A surface that mixes clustered positive charge with exposed polar and hydrophobic groups asks several things of a binder at once: to complement the charges, to replace hydrogen bonds to water, and to cover the nonpolar side chains. The target here, the CRISPR-associated endonuclease Cas2 from Ruminobacter, presented such a site to an 87-residue helical minibinder. All structures and binding effects described, however plausible, were computed rather than measured.

Target sequence: MIGGVMMSDNNPKYVICYDVSDDKRRRSLVRCLNFYGDRVQGSVFEAFLDPDLLDEMQFKISKIIDDRTDSVFIYPLNGVTEALVKRMGANNYDVPERSSFFIM

Starting design: SKLEEMIDAKAELYVELMFRGDADLDKYRDRFSEEELERIEDTADRLSEEYKERRKELRAKGLPQGQIMFEILEEILKEIKKEVKSQ

The two are predicted to dock like this:
């Protein structure tokens, strides 16, 4: 940490999509994902994660899901691809915004 | 005291449900009925949604992950104490 505290969240955004049919496992997954990011669709979360947080999240997901019946896809978005995202129709969920350390 | 033991048991369970996402509920069945465990899970669902803005706020301040968890846990403990005292 040379030159001061970085106030900008430069971590890549990840889109986390899941298909989990069991109610108890799905509730557990949502609680887990709420610690890392925000739900933007019924089965879709977005999160800004450095590599350590991404690994931690993946590990926790693996302990929750049944890998024979459930699926979780994690798609990285960089700043360019994030700017190209198109959102059509109703949006009833919060959309996360990047944080900036230097504003504080 | 029995009140403190109940608070501690609930706090442990909320930590597992909210930060790991899941808990071994069988470990708690000698202390909580099935109905109480379901209410605790419902509450954990609600708290995990309610504390998302607090998590964002803390992350924007640059706190490391472990400290974010600790701050949220302290606030949840206050909720648990209120819940137990209302019984």

In the starting model, Glu38, Glu41, Asp42 and Asp45 on the binder's third helix faced the target's basic cluster of Lys24, Arg27 and Arg31. Farther along that helix, Ser48, Glu49 and Arg55 hydrogen-bonded to target Asn34, while binder Phe19 and Met69 lay against target Phe35. Each mutant was made from, and compared with, the best design so far, and substitutions always refer to the binder.

For the Leu17Phe+Phe19Trp+Asp42Leu+Arg59Glu mutant, the predicted strength of binding shrank sharply. Binder Leu17 and Phe19 had rested against target Arg31 and Phe35, and binder Asp42 had paired with target Arg27. The mutant could not be placed reliably, so crowding by the larger rings and loss of the salt bridge both remained possible causes.

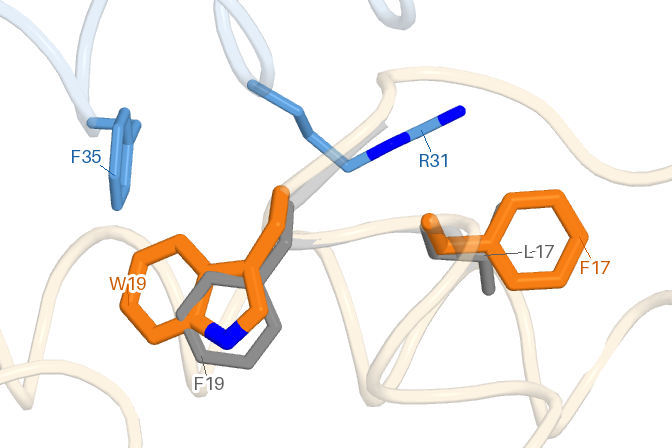
Phe19Trp and Leu17Phe near target Arg31 and Phe35, with old side chains in gray, new ones in orange and target residues in blue. The close-ups each come from a single predicted structure, whose polar contacts are dashed; some don't hold up in repeat predictions, and the text doesn't count them.

Asp45Gln against the best design so far gave a large predicted advantage to the existing design. Binder Asp45 had formed salt bridges with target Arg27 and Arg31, and no dependable complex emerged without it. Glutamine is longer and neutral, which suggested that this spot needed negative charge, a short reach or both.

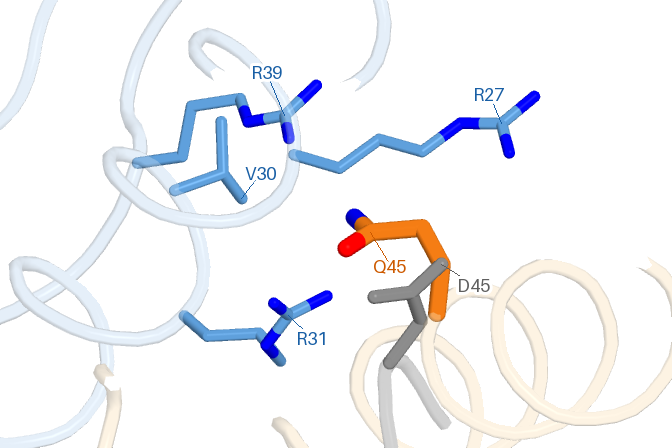
Asp45Gln with target Arg27, Val30, Arg31 and Arg39.

With Glu49Pro, the binder was expected to bind far less avidly. Binder Glu49 had hydrogen-bonded to target Asn34, whereas the mutant's position was uncertain. Proline cannot make that side-chain bond and lacks the backbone amide hydrogen, so it may also have distorted the main binding helix.

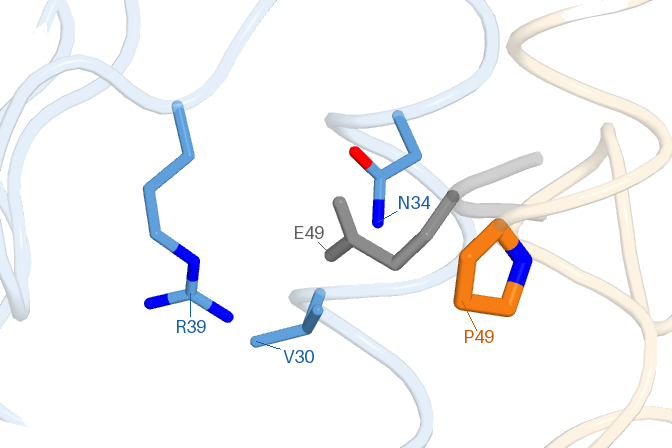
Glu49Pro beside target Val30, Asn34 and Arg39.

Had Leu17Asn+Glu41Leu+Lys52Ser+Arg55Asn been adopted, the target would have been held far more weakly, according to the prediction. Binder Glu41 had paired with target Lys24 and Arg31, and binder Arg55 had engaged target Asp38 and the backbone of Asn34 and Gly37. Both charges disappeared together, and no trustworthy structure was available to apportion the loss.

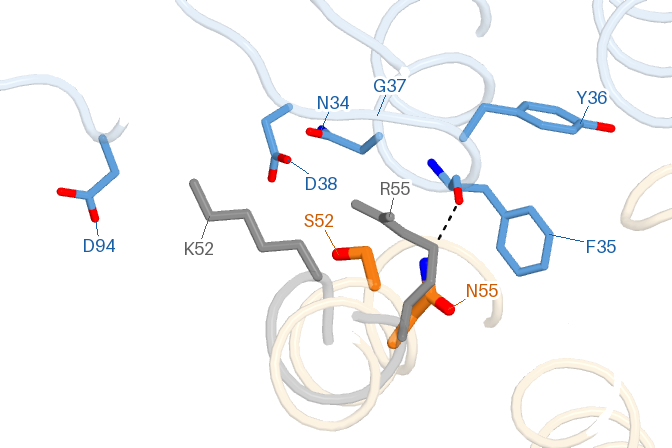
Arg55Asn and Lys52Ser near the target segment from Asn34 to Asp38.

Glu41Asp was predicted to be a major setback. The charge was preserved, yet the mutant found no well-defined place on the target. Aspartate is one methylene shorter than glutamate, so the salt bridges to target Lys24 and Arg31 probably depended on reach.

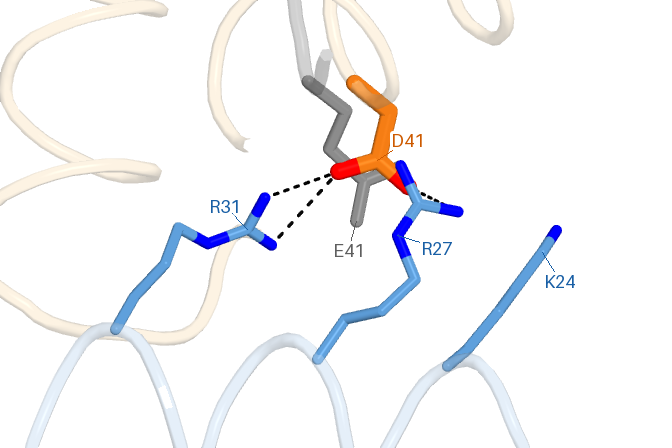
Glu41Asp with target Lys24, Arg27 and Arg31.

For the Lys52Tyr mutant, computed binding strength fell steeply. Binder Lys52 had only grazed target Asp38, so lost contacts explained little. A bulky ring might have obstructed the approach of the helix, although the modelled complex was too uncertain to show this.

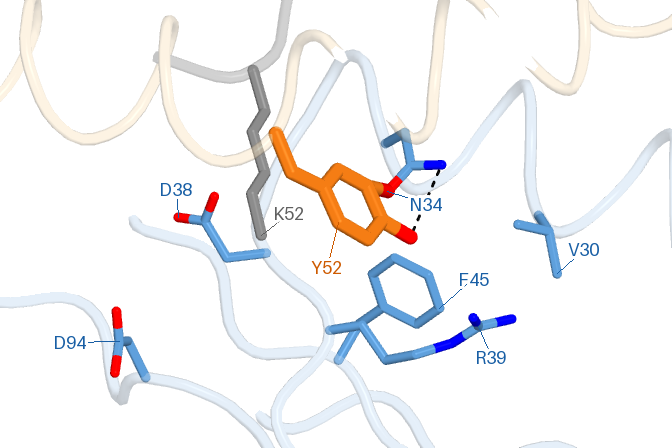
Lys52Tyr among target Asn34, Asp38, Arg39 and Phe45.

Asp45Ser+Glu49Lys+Arg55Lys+Arg59Gln, set against the best design so far, was at a large disadvantage in predicted binding. It removed the acid serving target Arg27 and Arg31 and altered hydrogen-bond partners of target Asn34. No clear binding mode remained, plausibly in part because a less acidic helix suited the basic surface poorly.

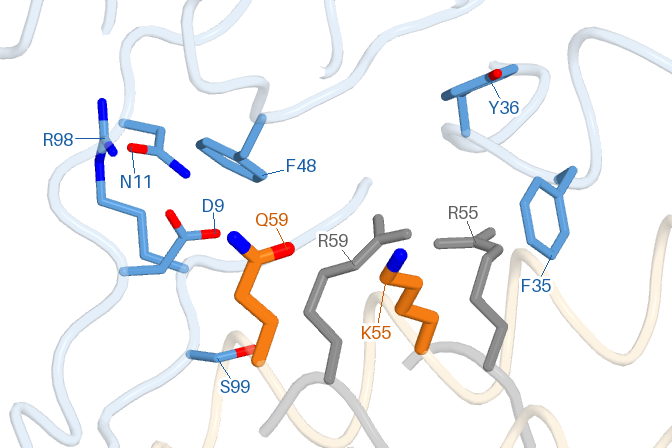
Arg55Lys and Arg59Gln, laid onto the earlier design's pose, near target Phe35, Tyr36 and Phe48.

With Asp42Glu+Asp45His+Glu49Asp+Arg55Glu, the binder was predicted to bind much less avidly. Histidine replaced the acid between target Arg27 and Arg31, and glutamate replaced the arginine paired with target Asp38. Lost attraction and new repulsion were reasonable explanations, but the mutant's contacts could not be established.

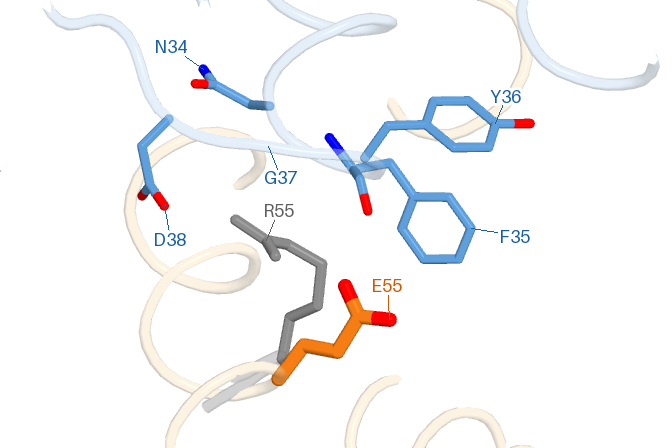
Arg55Glu, superimposed on the earlier design's pose, with target Asn34 through Asp38.

Adopting Glu41Pro would have greatly loosened the modelled hold on the target. The carboxylate that had bridged target Lys24 and Arg31 was gone, and no credible arrangement was found. Proline could additionally have bent the helix carrying the neighbouring acids.

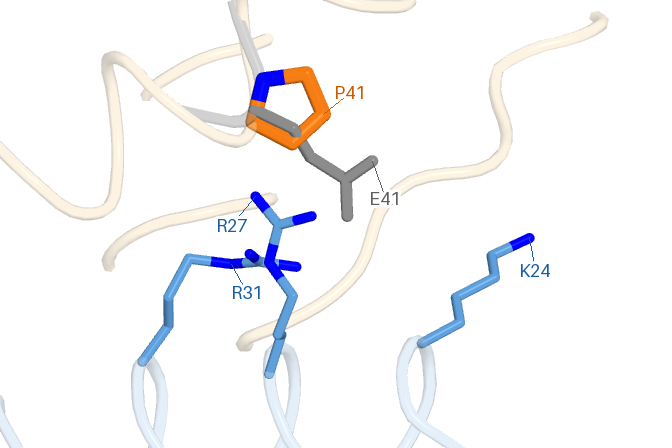
Glu41Pro opposite target Lys24, Arg27 and Arg31.

Glu41Gln+Glu49Ala+Lys52His+Lys56Ser was a severe setback in the predictions. Glutamine kept the length of binder Glu41 without its charge, alanine could not hydrogen-bond to target Asn34 through its side chain, and serine could not form a salt bridge with target Asp38. The complex was unresolved, and any of these changes could have contributed.

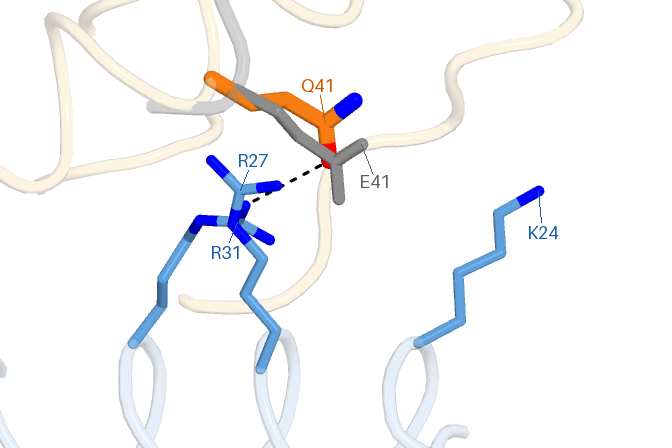
Glu41Gln near target Lys24, Arg27 and Arg31.

For the Arg59Phe mutant, predicted binding strength persisted at about the same level. The arginine had brushed target Tyr36 and Phe48, whereas the phenylalanine lay against target Phe102. Binder Lys52 gained a hydrogen bond to target Asn34, but binder Arg55 lost its links to target Gly37 and Asp38. Gains and losses appeared to cancel, and the starting design was retained.

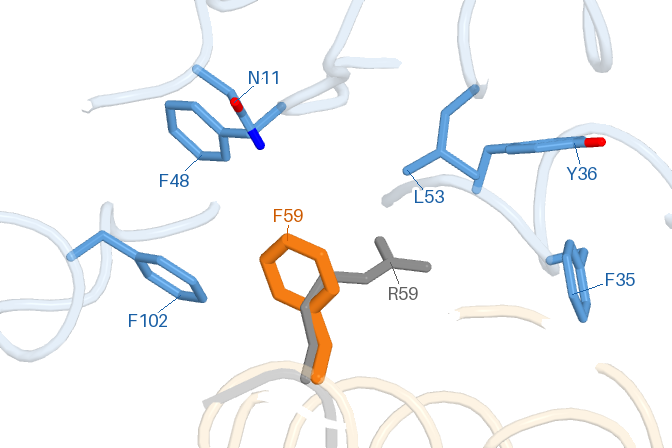
Arg59Phe with target Tyr36, Phe48 and Phe102.

Lys52Ala against the best design so far gave a large predicted advantage to the mutant. Where lysine had skimmed target Asp38, alanine nestled against target Asn34, and the binder shifted. Binder Asp22 reached target Ile64, binder Arg59 paired with target Asp38, and the backbone of binder Leu63 bonded to target Ser99, although the losses included the salt bridge from binder Lys56. Together with the tyrosine result, this suggested that a compact, helix-favoring residue let the helix seat better. Lys52Ala was carried forward.

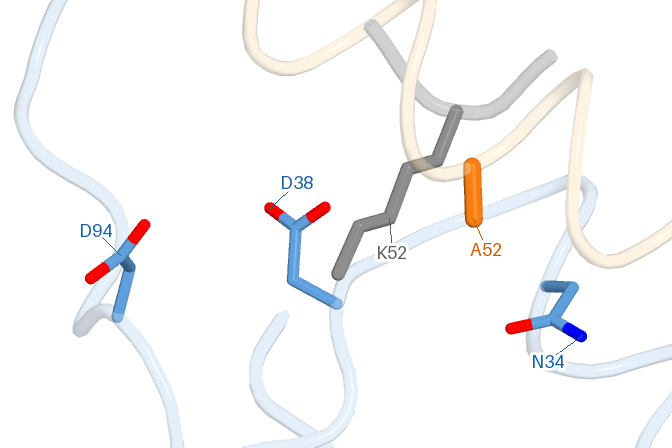
Lys52Ala beside target Asn34, Asp38 and Asp94.

With Gly21Leu, the binder was expected to bind less avidly. This loop glycine had made backbone hydrogen bonds to target Ser28 and Arg31, whereas leucine leaned on target Cys32, Lys60 and Ile64. Elsewhere, binder Leu17 regained its bond to target Arg31, but contacts with target Ser99 and Phe48 were lost. The added packing apparently did not repay those losses.

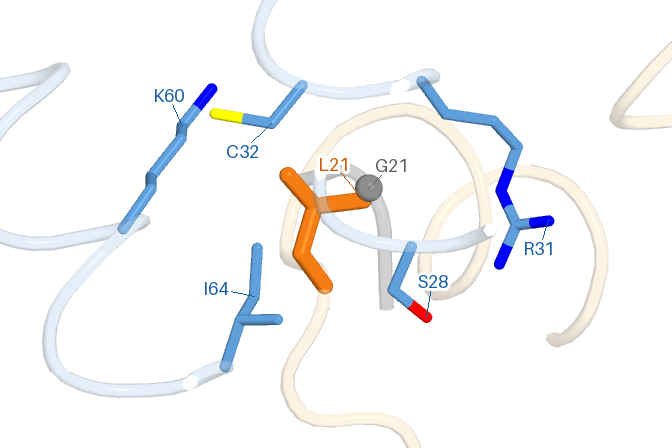
Gly21Leu among target Ser28, Arg31, Cys32, Lys60 and Ile64.

Had Leu17Val+Phe19Pro+Glu49Val+Leu63Tyr been adopted, the predicted hold on the target would have been weaker. Binder Pro19 still met target Phe35, and binder Arg20 gained a salt bridge to target Glu56. However, binder positions 49 and 63 gave up hydrogen bonds to target Asn34 and Ser99, and the loop at Gly21 and Asp22 lost its own. These polar losses may have outweighed the gains.

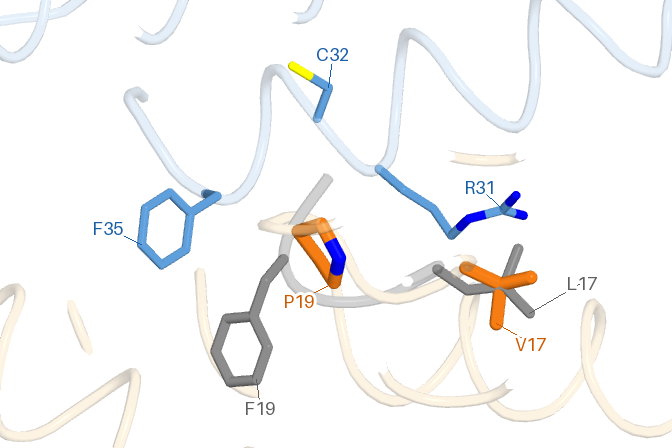
Phe19Pro and Leu17Val near target Arg31, Cys32 and Phe35.

Phe19Ser+Arg20Leu+Asp45Glu+Arg55Tyr was computed to be a large step backward. Serine removed a ring that had covered target Phe35, glutamate lengthened the acid facing target Arg27 and Arg31, and tyrosine could not reproduce the salt bridge to target Asp38. With no convincing complex, the effects could not be separated.

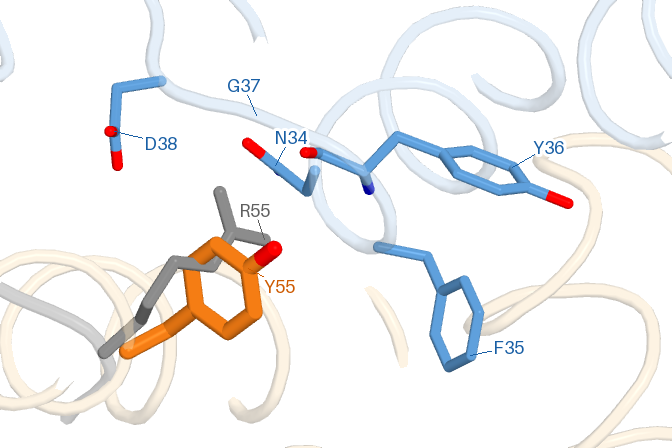
Arg55Tyr, laid onto the earlier design's pose, alongside target Asn34 through Asp38.

For the Gly21Pro+Arg59Glu+Met69Leu+Leu73Lys mutant, the predicted strength of binding grew. The binder shifted, and its Pro21 settled against target Lys60, Lys63 and Ile64 in place of the glycine's hydrogen bonds. Binder Leu69 kept the methionine's contacts with target Phe35 and Leu53, while binder Lys73 had no consistent partner. Binder Leu17 and Glu41 gained packing against target Arg31 and Arg27, respectively, as binder Phe19 left target Phe35 and binder Asp22 left target Ser28.

Binder Glu59 traded a salt bridge with target Asp38 for a nearby like charge, which hardly explained an improvement. Proline may have fixed the loop in a useful shape that leucine did not, but no substitution was tested alone. All four were carried forward.

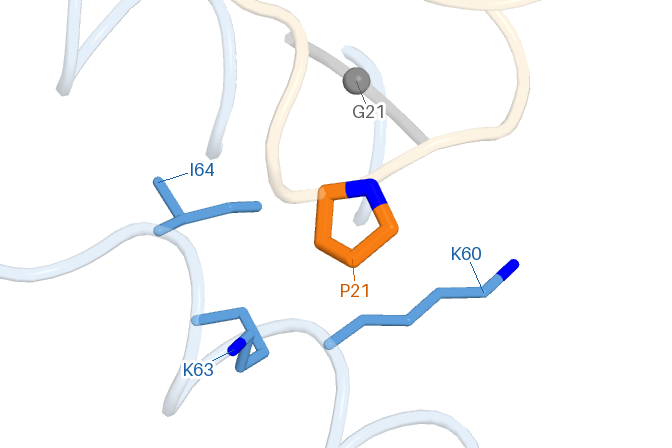
Gly21Pro with target Lys60, Lys63 and Ile64, the old binder being laid onto the new pose.

Ala44Leu+Ala52Gly+Arg55Glu+Gln65Glu, compared with the best design so far, fell far behind in predicted binding. Glycine removed the methyl group touching target Asn34 and may have loosened the helix, while binder Glu55 would have confronted target Asp38. Binder Gln65 had hydrogen-bonded to target Asn11 and the backbone of Phe48. The new contacts were indeterminate.

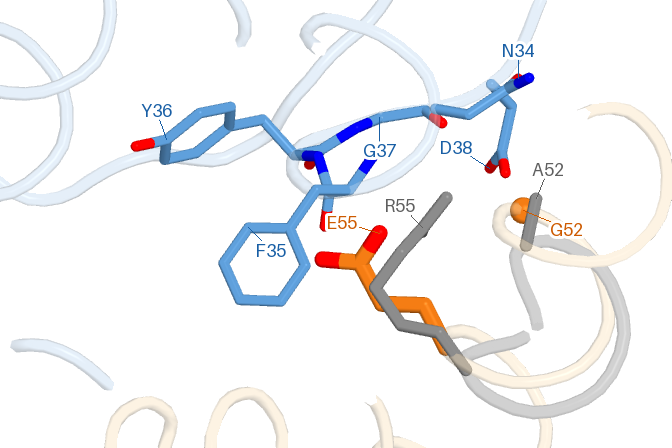
Arg55Glu and Ala52Gly, superimposed on the earlier design's pose, near target Asn34 through Asp38.

With Leu17Arg+Ala44Gln+Glu49Asn+Arg55Ser, the binder was modelled as binding far less avidly. Arginine brought positive charge to where binder Leu17 had lain against target Arg31, and serine was probably too short to reach the target backbone at Asn34, Phe35 and Gly37. Neither explanation could be checked, because the mutant's orientation was unreliable.

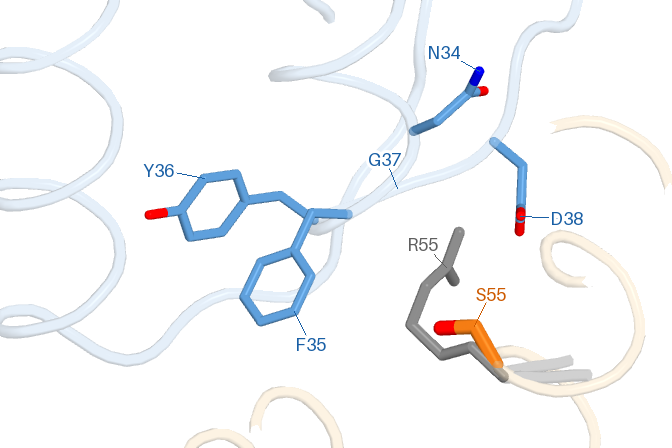
Arg55Ser, laid onto the earlier design's pose, facing target Asn34 through Asp38.

Adopting Leu17Val+Glu38Arg+Asp45Glu+Leu69Asp would have left the target much more weakly held, by prediction. Binder Glu38 had paired with target Lys24 and Arg27, and binder Leu69 had covered target Phe35 and Leu53. No secure placement emerged. Reversing a charge at the basic cluster and putting a carboxylate on the hydrophobic patch were both plausible liabilities.

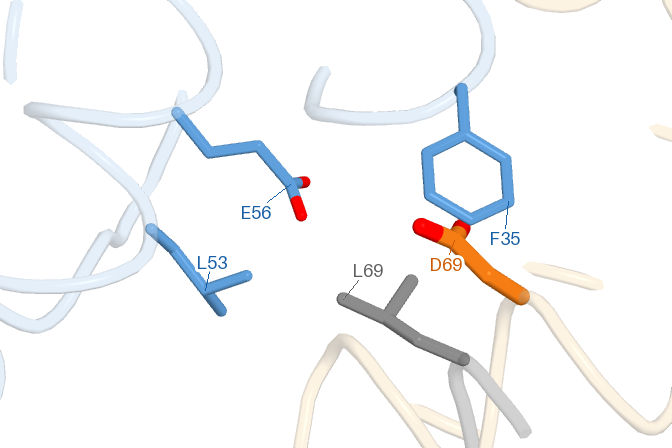
Leu69Asp, superimposed on the earlier design's pose, with target Phe35, Leu53 and Glu56.

The best design overall carried Gly21Pro+Lys52Ala+Arg59Glu+Met69Leu+Leu73Lys. It was predicted to bind far better than the starting design, and its interface was modelled with confidence.

Final design: SKLEEMIDAKAELYVELMFRPDADLDKYRDRFSEEELERIEDTADRLSEEYAERRKELEAKGLPQGQILFEIKEEILKEIKKEVKSQ

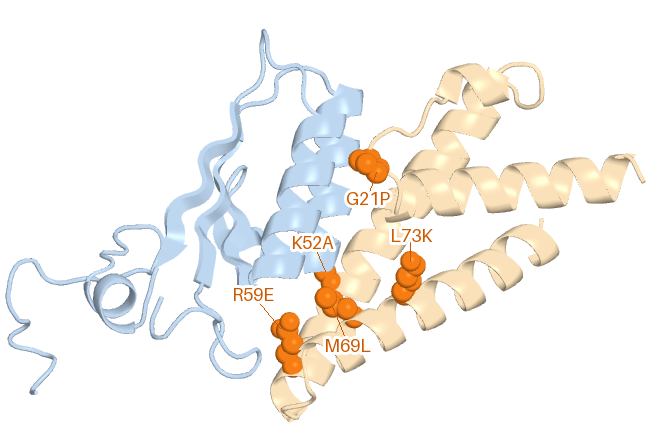
The whole final complex, with the target in pale blue, the binder in pale orange and side chains that differ from the start as orange spheres.

The predictions favored a binder that presented an acidic helical face, made of Glu38, Glu41, Asp42 and Asp45, to target Lys24, Arg27 and Arg31. Single substitutions supported glutamate at 41 and aspartate at 45 most directly. Around target Asn34, the favored arrangement combined hydrogen-bonding side chains at binder positions 48 and 49 with alanine at 52, the only gain traced to one substitution. Binder Arg55 tied this region to the target backbone and Asp38, and every mutant replacing it fared far worse, although each carried other changes.

At the flanks, the preferred design placed nonpolar binder residues against the target: Leu17 on Arg31, Pro21 on Lys60, Lys63 and Ile64, Leu69 on Phe35 and Leu53, and Ile72 on Phe35. The predictions disfavored proline within the binding helix, a bulky ring at 52, a shortened acid at 41, a neutral amide at 45 and leucine at 21. Less directly, they argued against reversing the charges at binder positions 38 and 55 or placing an acid on the target's hydrophobic patch.